Nanobody substitutions against a Clostridium ACT domain-containing protein

A protein surface built from helix and strand poses a mixed chemical problem. Nonpolar side chains need a close-fitting cover, while polar groups give up water on contact and need new partners. Here that surface belongs to an ACT domain-containing protein from Clostridium, and the binder is a 118-residue nanobody. Nothing here is measured: all structures and all effects on binding come from a model.

Target: MEKVVNVNFNQGMDSMVRVLNYLRRKEIDVKSVNMEKVNGNDITVSISFHESVSEDKILSHFRKLYDVKDIQMM

Starting binder: QVQLVESGGGLVQAGGSLRLSCVVSGSTFSRNIMGWYRQAPGKQRELVAAIASNGNAGYVDSVKGRFTISKDNAKKTVYLQMNSLKPEDTADYFCNLFDLSSYNGQVWGQGTQVTVSS

Structure prediction before any mutation:
């Protein structure tokens, strides 16, 4: 089963783009990204990772990032 | 290799409408976030609208209610319907694809100019 996180960003779509670029630089394989709520700077997305990606690795990276306001594993 | 080609720009009077198109080649279209950005002279490029693979769309406040982003998966095309255009919408409009399978992250088209006269 793929792993899915819900992520809320501090600075809207700019934060989302920076985080996705970060994940690519770290070679963390992302399966899909879906926007769940987009209202100006209030942006929540669900990000799907392949099941081989470690949950601990996902949380470790996201919690370091200024652009991430909140994250919840699904 | 992913390529984006925009079209549909032009000169239009205030209150008018334009439809921009962005044709994507070389991509797994279903995994991407696509968007439209614009850049007015002397300003930074700013996001206007984005659409995710599930079809959910987001807009900046200044265009909400006037612009609609949509996509046609069969044609690998993203559209920006721009209604009730204002002179402040004058800019180069760029299609953007965030390719989840690429180290570089984002792919840009060459842009299409929109000029809105009063």

Numbering is sequential along each chain and follows no antibody scheme. Every substitution is in the binder, and each mutant is built on and compared with the running best. At first that is the starting binder, which the model cannot place on the target with confidence.

Mutant 1. p.Ala50Arg + p.Gly58Asp + p.Tyr103His changes two CDR2 residues and one in CDR3, none with a known contact. If these are introduced, the predicted verdict for binding is impairment. The binder still has no reliable pose, so contacts cannot explain the loss, and the set is dropped.

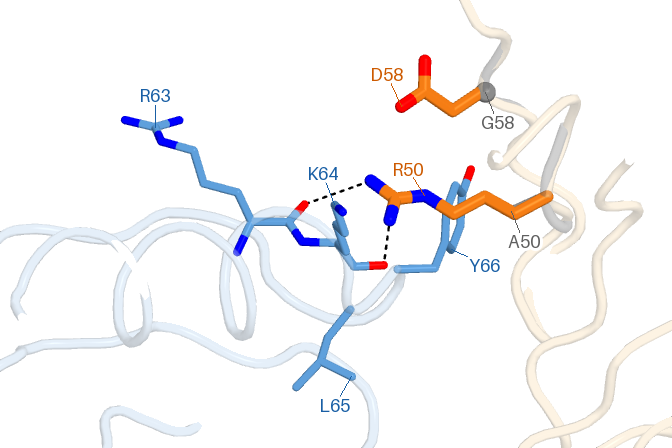
p.Ala50Arg + p.Gly58Asp near target Arg63, Lys64, Leu65 and Tyr66, with the old binder laid onto the new pose; old side chains are gray, new ones orange and target residues blue. Only one of the repeated predictions is pictured each time, with dashes for its possible hydrogen bonds; the text follows the consensus of the predictions, so the two can differ.

Mutant 2. p.Phe98Pro replaces an aromatic CDR3 residue whose partners are unknown. Here the substitution lowers predicted binding. The placement stays uncertain. Proline restricts the backbone and removes an amide hydrogen, which may be a poor fit at the base of this loop.

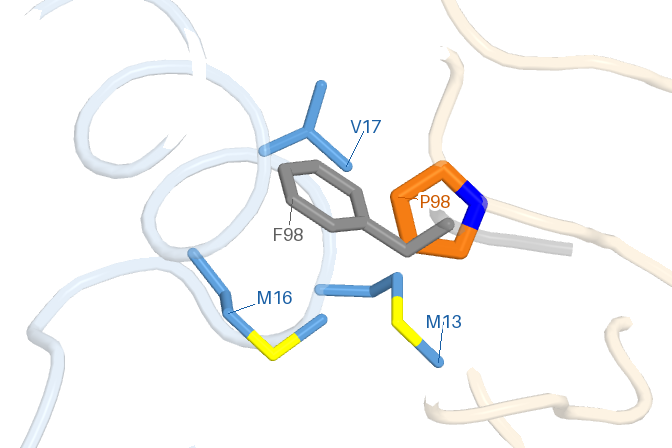
p.Phe98Pro near target Met13, Met16 and Val17, with the old binder laid onto the new pose.

Mutant 3. p.Leu100Asp + p.Ser102Trp alters two CDR3 residues, again without assigned contacts. Under this pair, the computed affinity moves downward. No dependable pose emerges, so the cost of exchanging leucine for a charge cannot be separated from that of adding a bulky ring.

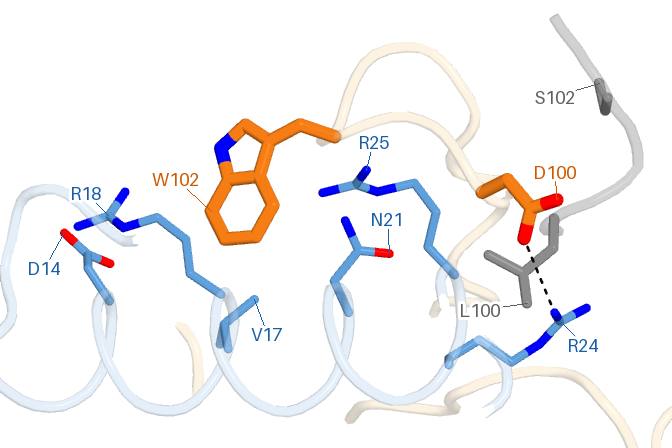
p.Leu100Asp + p.Ser102Trp near target Val17, Asn21, Arg24 and Arg25, with the old binder laid onto the new pose.

Mutant 4. p.Leu100Met + p.Tyr103Arg also falls in CDR3, where neither old residue has an established partner. The binder with this pair is predicted to roughly match the running best. Its position on the target remains unresolved, and the starting binder is kept.

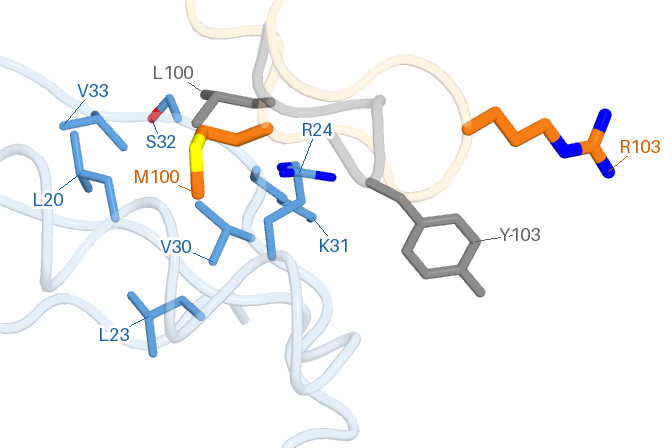
p.Leu100Met + p.Tyr103Arg with target Leu20, Leu23, Arg24 and Val30 to Val33.

Mutant 5. p.Gly58Trp + p.Tyr59Met replaces neighbouring CDR2 residues with no defined contacts. This variant is predicted to bind the target better, and it becomes the running best. A credible pose now appears, with Trp58 against target Met13, Val38 and Ile43, while Met59 makes no consistent contact. The broad indole plausibly anchors the binder on this nonpolar patch, although the two substitutions are not separated here.

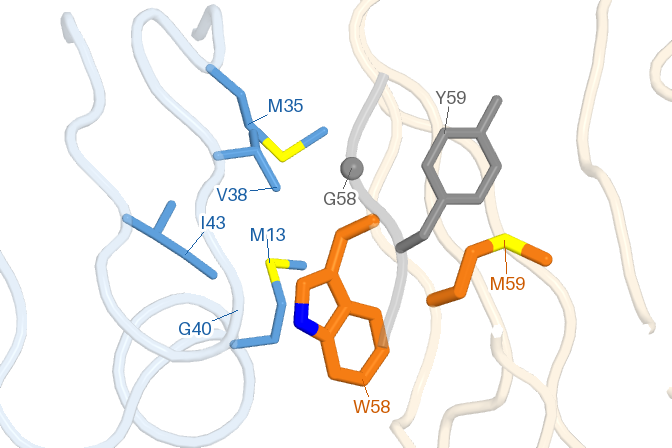
p.Gly58Trp + p.Tyr59Met with target Met13, Met35, Val38 and Ile43.

Mutant 6. p.Ile33Phe + p.Ala52Thr + p.Tyr103Pro reaches all three CDRs. Binder Ile33 rests on target Met16 and Val33, Ala52 on target Met35, and Tyr103 on target Glu27 and Asp29. With all three introduced, the modelled verdict is improvement, and they are carried forward. Phe33 covers Met13, Val17 and Leu20 on the target helix. Thr52 lies along target Val33, Asn34 and Met35 and hydrogen-bonds to the Met35 backbone, while Pro103 only grazes target Arg24. Wider helix coverage and a polar link to the strand could both help, but no single substitution can take the credit.

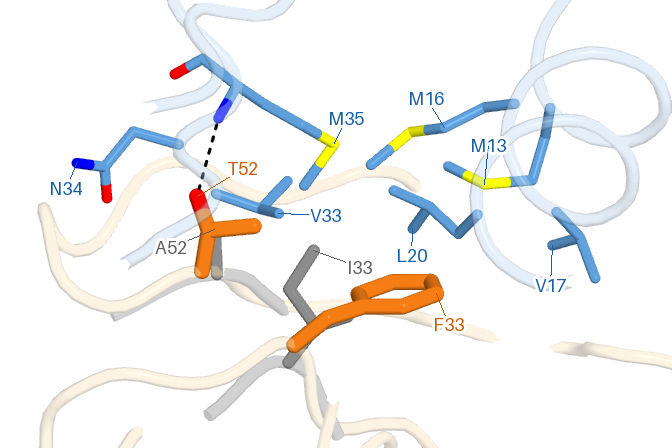
p.Ile33Phe + p.Ala52Thr with target Met13, Met16, Val17, Leu20 and Val33 to Met35.

Mutant 7. p.Ser53Asp changes a CDR2 serine that hydrogen-bonds to target Asn34 through both backbone and side chain. Here the substitution sharply lowers predicted binding. The model can no longer place the binder reliably. A carboxylate cannot donate a hydrogen bond as a hydroxyl can, and it may be costly to strip of water beside the strand.

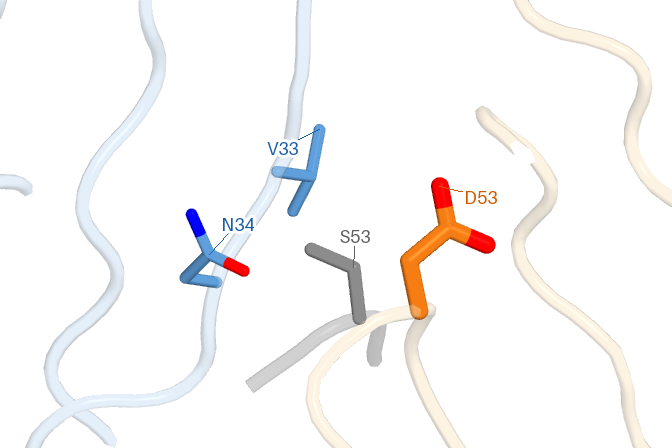
p.Ser53Asp with target Val33 and Asn34.

Mutant 8. p.Thr52Met + p.Asn54His replaces two CDR2 residues that hydrogen-bond to the backbone of target Met35. Thr52 also lies against target Val33 to Met35, and Asn54 touches target Asn34 and bonds to it through its own backbone. Under this pair, the expected affinity moves far downward. The pose becomes uncertain. Methionine lacks the hydroxyl and histidine changes the polar geometry, so either may disrupt the fit to the strand.

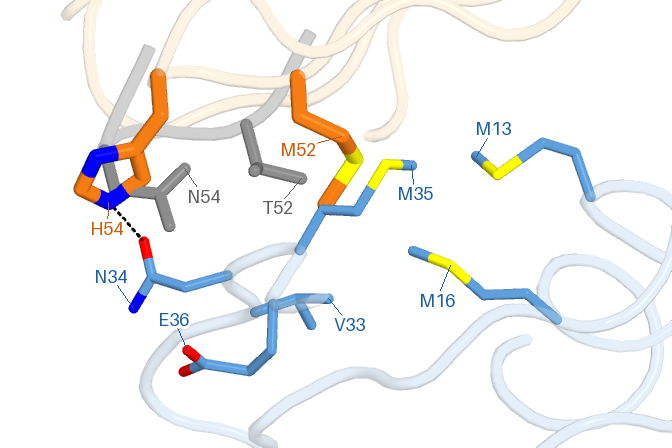
p.Thr52Met + p.Asn54His with target Val33, Asn34, Met35 and Glu36.

Mutant 9. p.Trp58Phe shrinks the CDR2 ring that now sits on target Met13, Met35, Val38 and Ile43. The binder with phenylalanine is predicted to underperform the running best by a wide margin. It has no trustworthy pose, which suggests that a single ring is too small to span this patch.

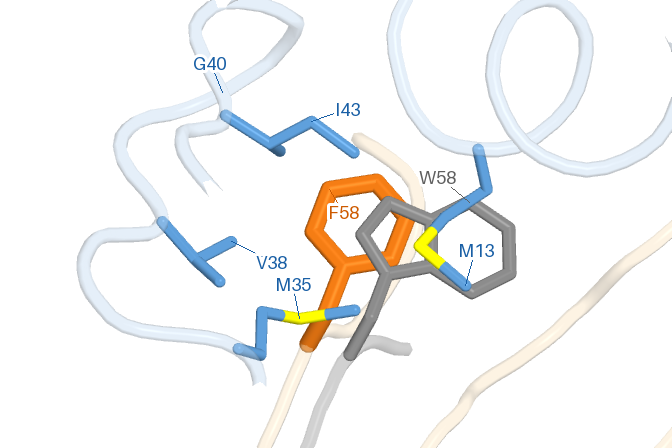
p.Trp58Phe with target Met13, Met35, Val38 and Ile43.

Mutant 10. p.Trp58Tyr puts a phenol in place of the same indole, on the same target patch. The tyrosine variant is predicted to bind much worse. The placement is again unreliable. A ring with a hydrogen-bond donor is evidently not enough, and both replacements point to the size and shape of tryptophan as what matters.

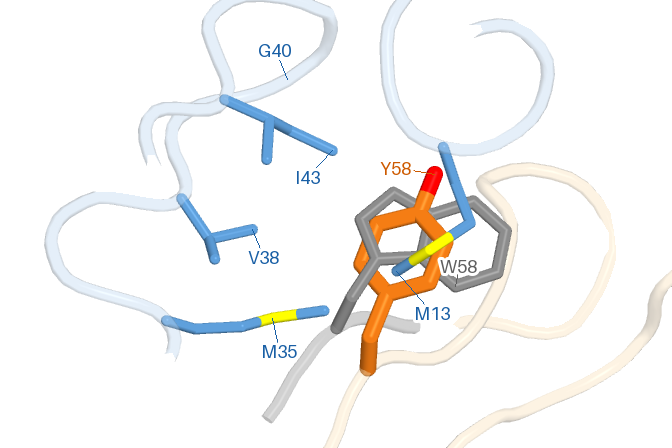
p.Trp58Tyr with target Met13, Met35, Val38 and Ile43.

Mutant 11. p.Phe98Met changes the CDR3 residue that now lies against target Leu20 and Asn21. If methionine is introduced, the computed verdict is improvement, giving a new running best. Met98 keeps both partners, while binder Pro103 gains a backbone hydrogen bond to target Arg24 and packing against target Glu27. A flexible nonpolar side chain may let the loop settle more closely, which would also fit the earlier result with rigid proline at position 98.

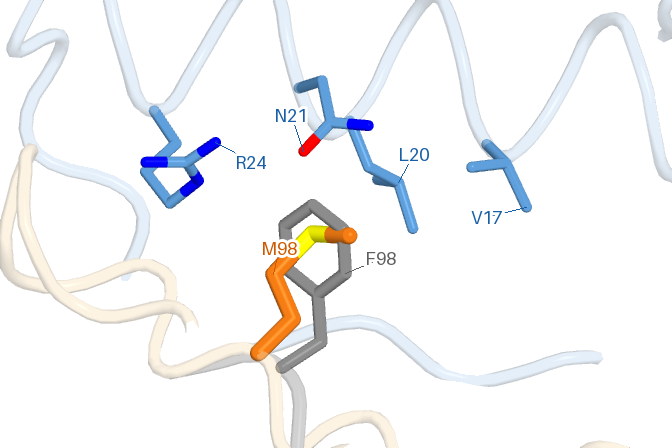
p.Phe98Met with target Val17, Leu20, Asn21 and Arg24.

Mutant 12. p.Ser53Ala + p.Asn56Val removes two polar groups from CDR2. Ser53 by now only brushes target Val33 and Asn34, whereas Asn56 touches target Met35 and hydrogen-bonds to its backbone. Here the pair greatly lowers modelled binding. Ala53 has no lasting contact, and Val56 still meets target Met35 but without the hydrogen bond. Losing that bond is a likely cost, though the serine substitution may contribute.

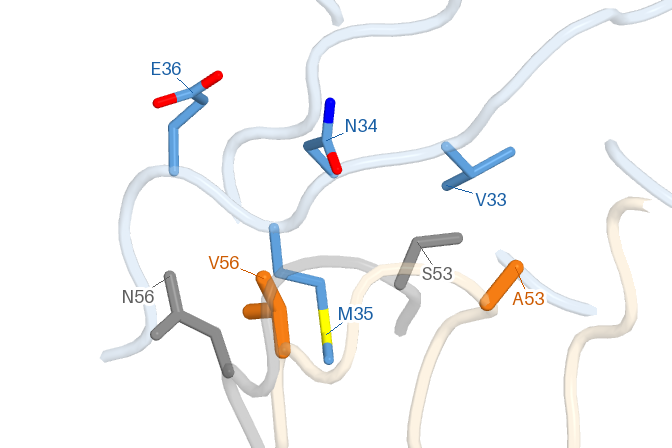
p.Ser53Ala + p.Asn56Val with target Val33, Asn34, Met35 and Glu36.

Mutant 13. p.Ala57Leu + p.Ser102Thr enlarges two lightly engaged residues: CDR2 Ala57 skims target Met35 and Val38, and CDR3 Ser102 skims target Arg24. Under this pair, predicted affinity falls steeply. No reliable pose remains. Leucine might crowd the neighbouring Trp58, but such faint original contacts do not explain the loss.

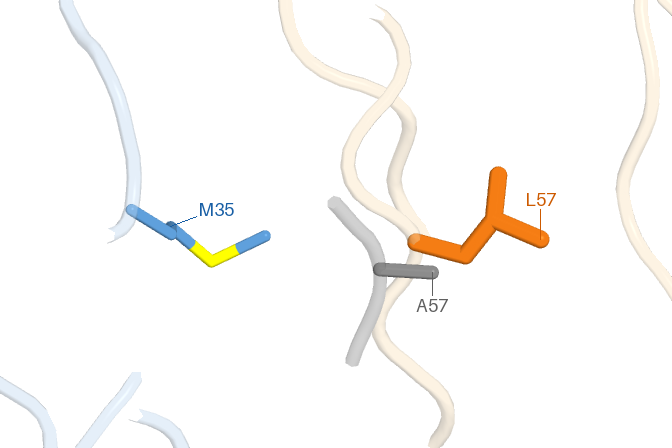
p.Ala57Leu with target Met35.

Mutant 14. p.Arg31Lys + p.Asp99Gly changes CDR1 Arg31, in slight contact with target Val30 and Lys31, and CDR3 Asp99, in slight contact with target Arg24. The binder with both is expected to fall far short of the running best. Its placement is uncertain. Glycine could loosen CDR3 or remove a useful charge near target Arg24, but neither substitution is tested alone.

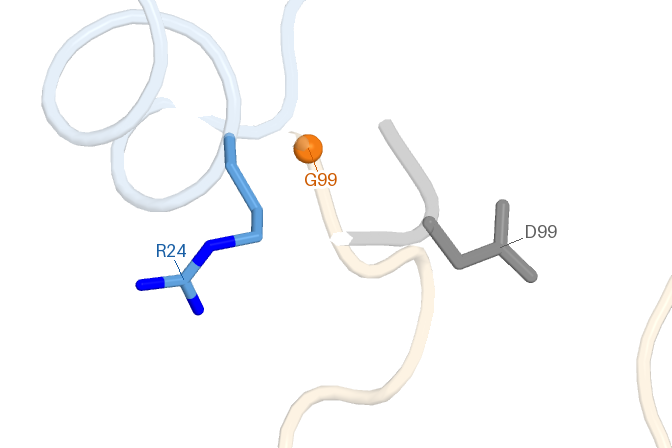
p.Asp99Gly near target Arg24, with the variant laid onto the earlier design's pose.

Mutant 15. p.Asn54Thr + p.Pro103Trp replaces CDR2 Asn54, hydrogen-bonded to target Asn34 and Met35, and CDR3 Pro103, whose backbone bonds to target Arg24 and which rests on target Glu27. This variant is predicted to bind far worse. The model loses confidence in the pose. Threonine may be too short to stand in for the amide, and tryptophan may reshape a turn that proline holds.

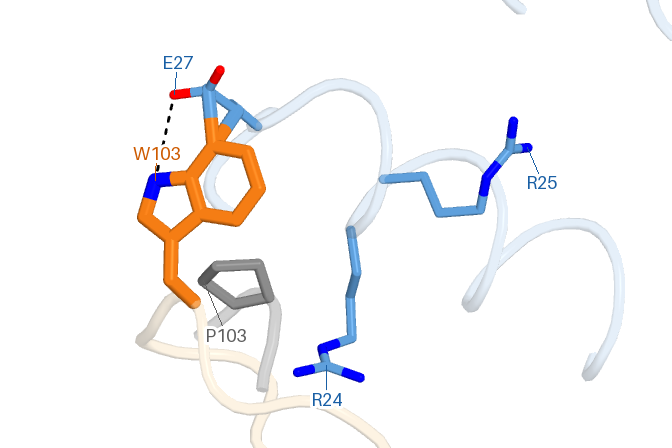
p.Pro103Trp with target Arg24, Arg25 and Glu27.

Mutant 16. p.Arg31Trp + p.Ser102Asp changes two peripheral residues, CDR1 Arg31 just reaching target Val30 and Lys31, and CDR3 Ser102 just reaching target Arg24. With both introduced, the predicted verdict is improvement, and the pair joins the running best. Trp31 has no persistent contact, and Asp102 still only grazes target Arg24. Elsewhere, binder Asn32 gains target Val33, and binder Leu100 trades target Val33 for Leu23. The benefit may come from resettled loops or a more negative charge near target Arg24 and Lys31; the direct contacts do not account for it.

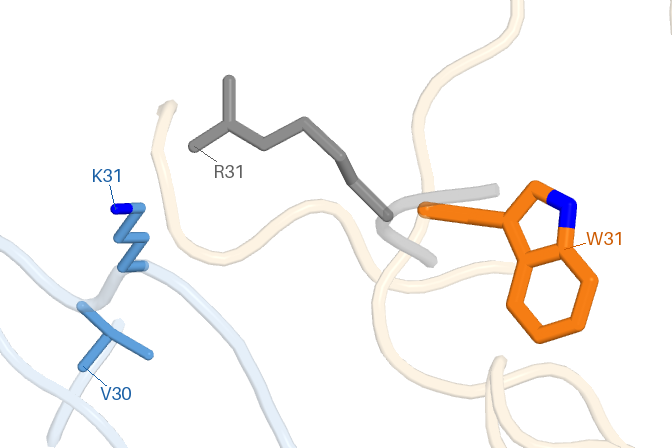
p.Arg31Trp with target Val30 and Lys31.

Mutant 17. p.Phe33Tyr + p.Ile51Leu + p.Asn56Asp spans CDR1 and CDR2. Phe33 covers target Met13, Met16, Val17 and Leu20, Ile51 lightly touches target Met35, and Asn56 packs against that methionine and bonds to its backbone. Here the set strongly lowers computed binding. No convincing pose survives. A hydroxyl on the nonpolar helix face and a charge beside the strand are both plausible costs, and their shares are unknown.

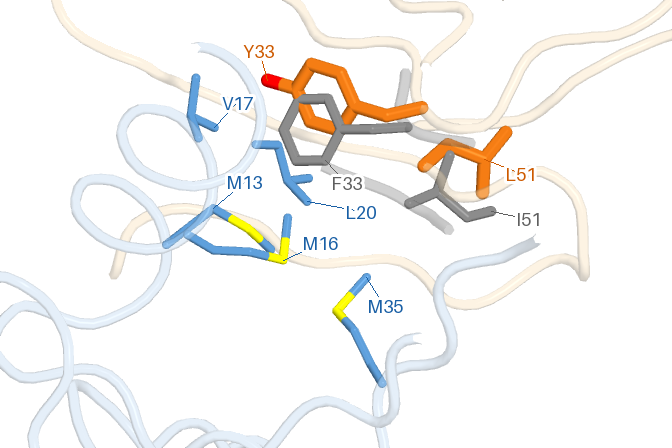
p.Phe33Tyr + p.Ile51Leu with target Met13, Met16, Val17, Leu20 and Met35.

Mutant 18. p.Asn32Ile + p.Asn56Asp changes CDR1 Asn32, which rests on target Val33, and CDR2 Asn56, with its packing and hydrogen bond at target Met35. Under this pair, the modelled affinity moves far downward. Both new residues keep those contacts, and binder Asn54 gains a hydrogen bond to target Asn34. However, binder Thr52 loses its packing on target Val33 and Asn34 and its bond to the Met35 backbone. The damage therefore seems indirect, and either substitution could be displacing Thr52.

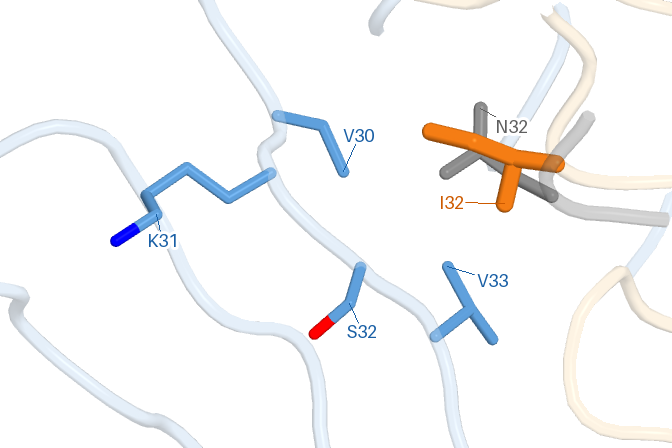
p.Asn32Ile with target Val30, Lys31, Ser32 and Val33.

The best design overall is mutant 16, which has a confidently modelled interface and is predicted to bind far better than the starting binder. It carries p.Arg31Trp + p.Ile33Phe + p.Ala52Thr + p.Gly58Trp + p.Tyr59Met + p.Phe98Met + p.Ser102Asp + p.Tyr103Pro.

Final binder: QVQLVESGGGLVQAGGSLRLSCVVSGSTFSWNFMGWYRQAPGKQRELVAAITSNGNAWMVDSVKGRFTISKDNAKKTVYLQMNSLKPEDTADYFCNLMDLSDPNGQVWGQGTQVTVSS

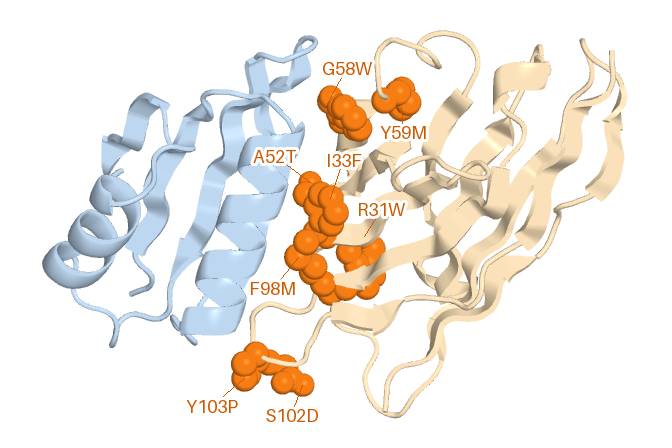
The whole final complex, with the target pale blue, the binder pale orange and side chains that differ from the start as orange spheres.

The predictions favor broad nonpolar coverage of this target. Binder position 58 wants tryptophan over target Met13, Met35, Val38 and Ile43, with binder Leu47 and Ala50 also meeting Met13. Along the target helix, binder Phe33 covers Met13, Met16, Val17 and Leu20, and flexible methionine is preferred to phenylalanine at binder position 98. Binder Leu100 adds packing on target Leu20, Leu23, Arg24 and Val30, and binder Pro103 meets target Arg24 and Glu27.

At the target strand, the predictions favor compact, neutral, polar side chains. Binder Thr52, Asn54 and Asn56 all hydrogen-bond to the backbone of target Met35, with binder Ser53 alongside and Asn32 on target Val33. The clearest things to avoid, each tested alone, are a smaller aromatic at binder position 58, aspartate at 53 and, in the starting binder, proline at 98. Replacing binder Thr52, Asn54 or Asn56, or adding a hydroxyl to Phe33, is also disfavored, though that evidence comes only from combined substitutions.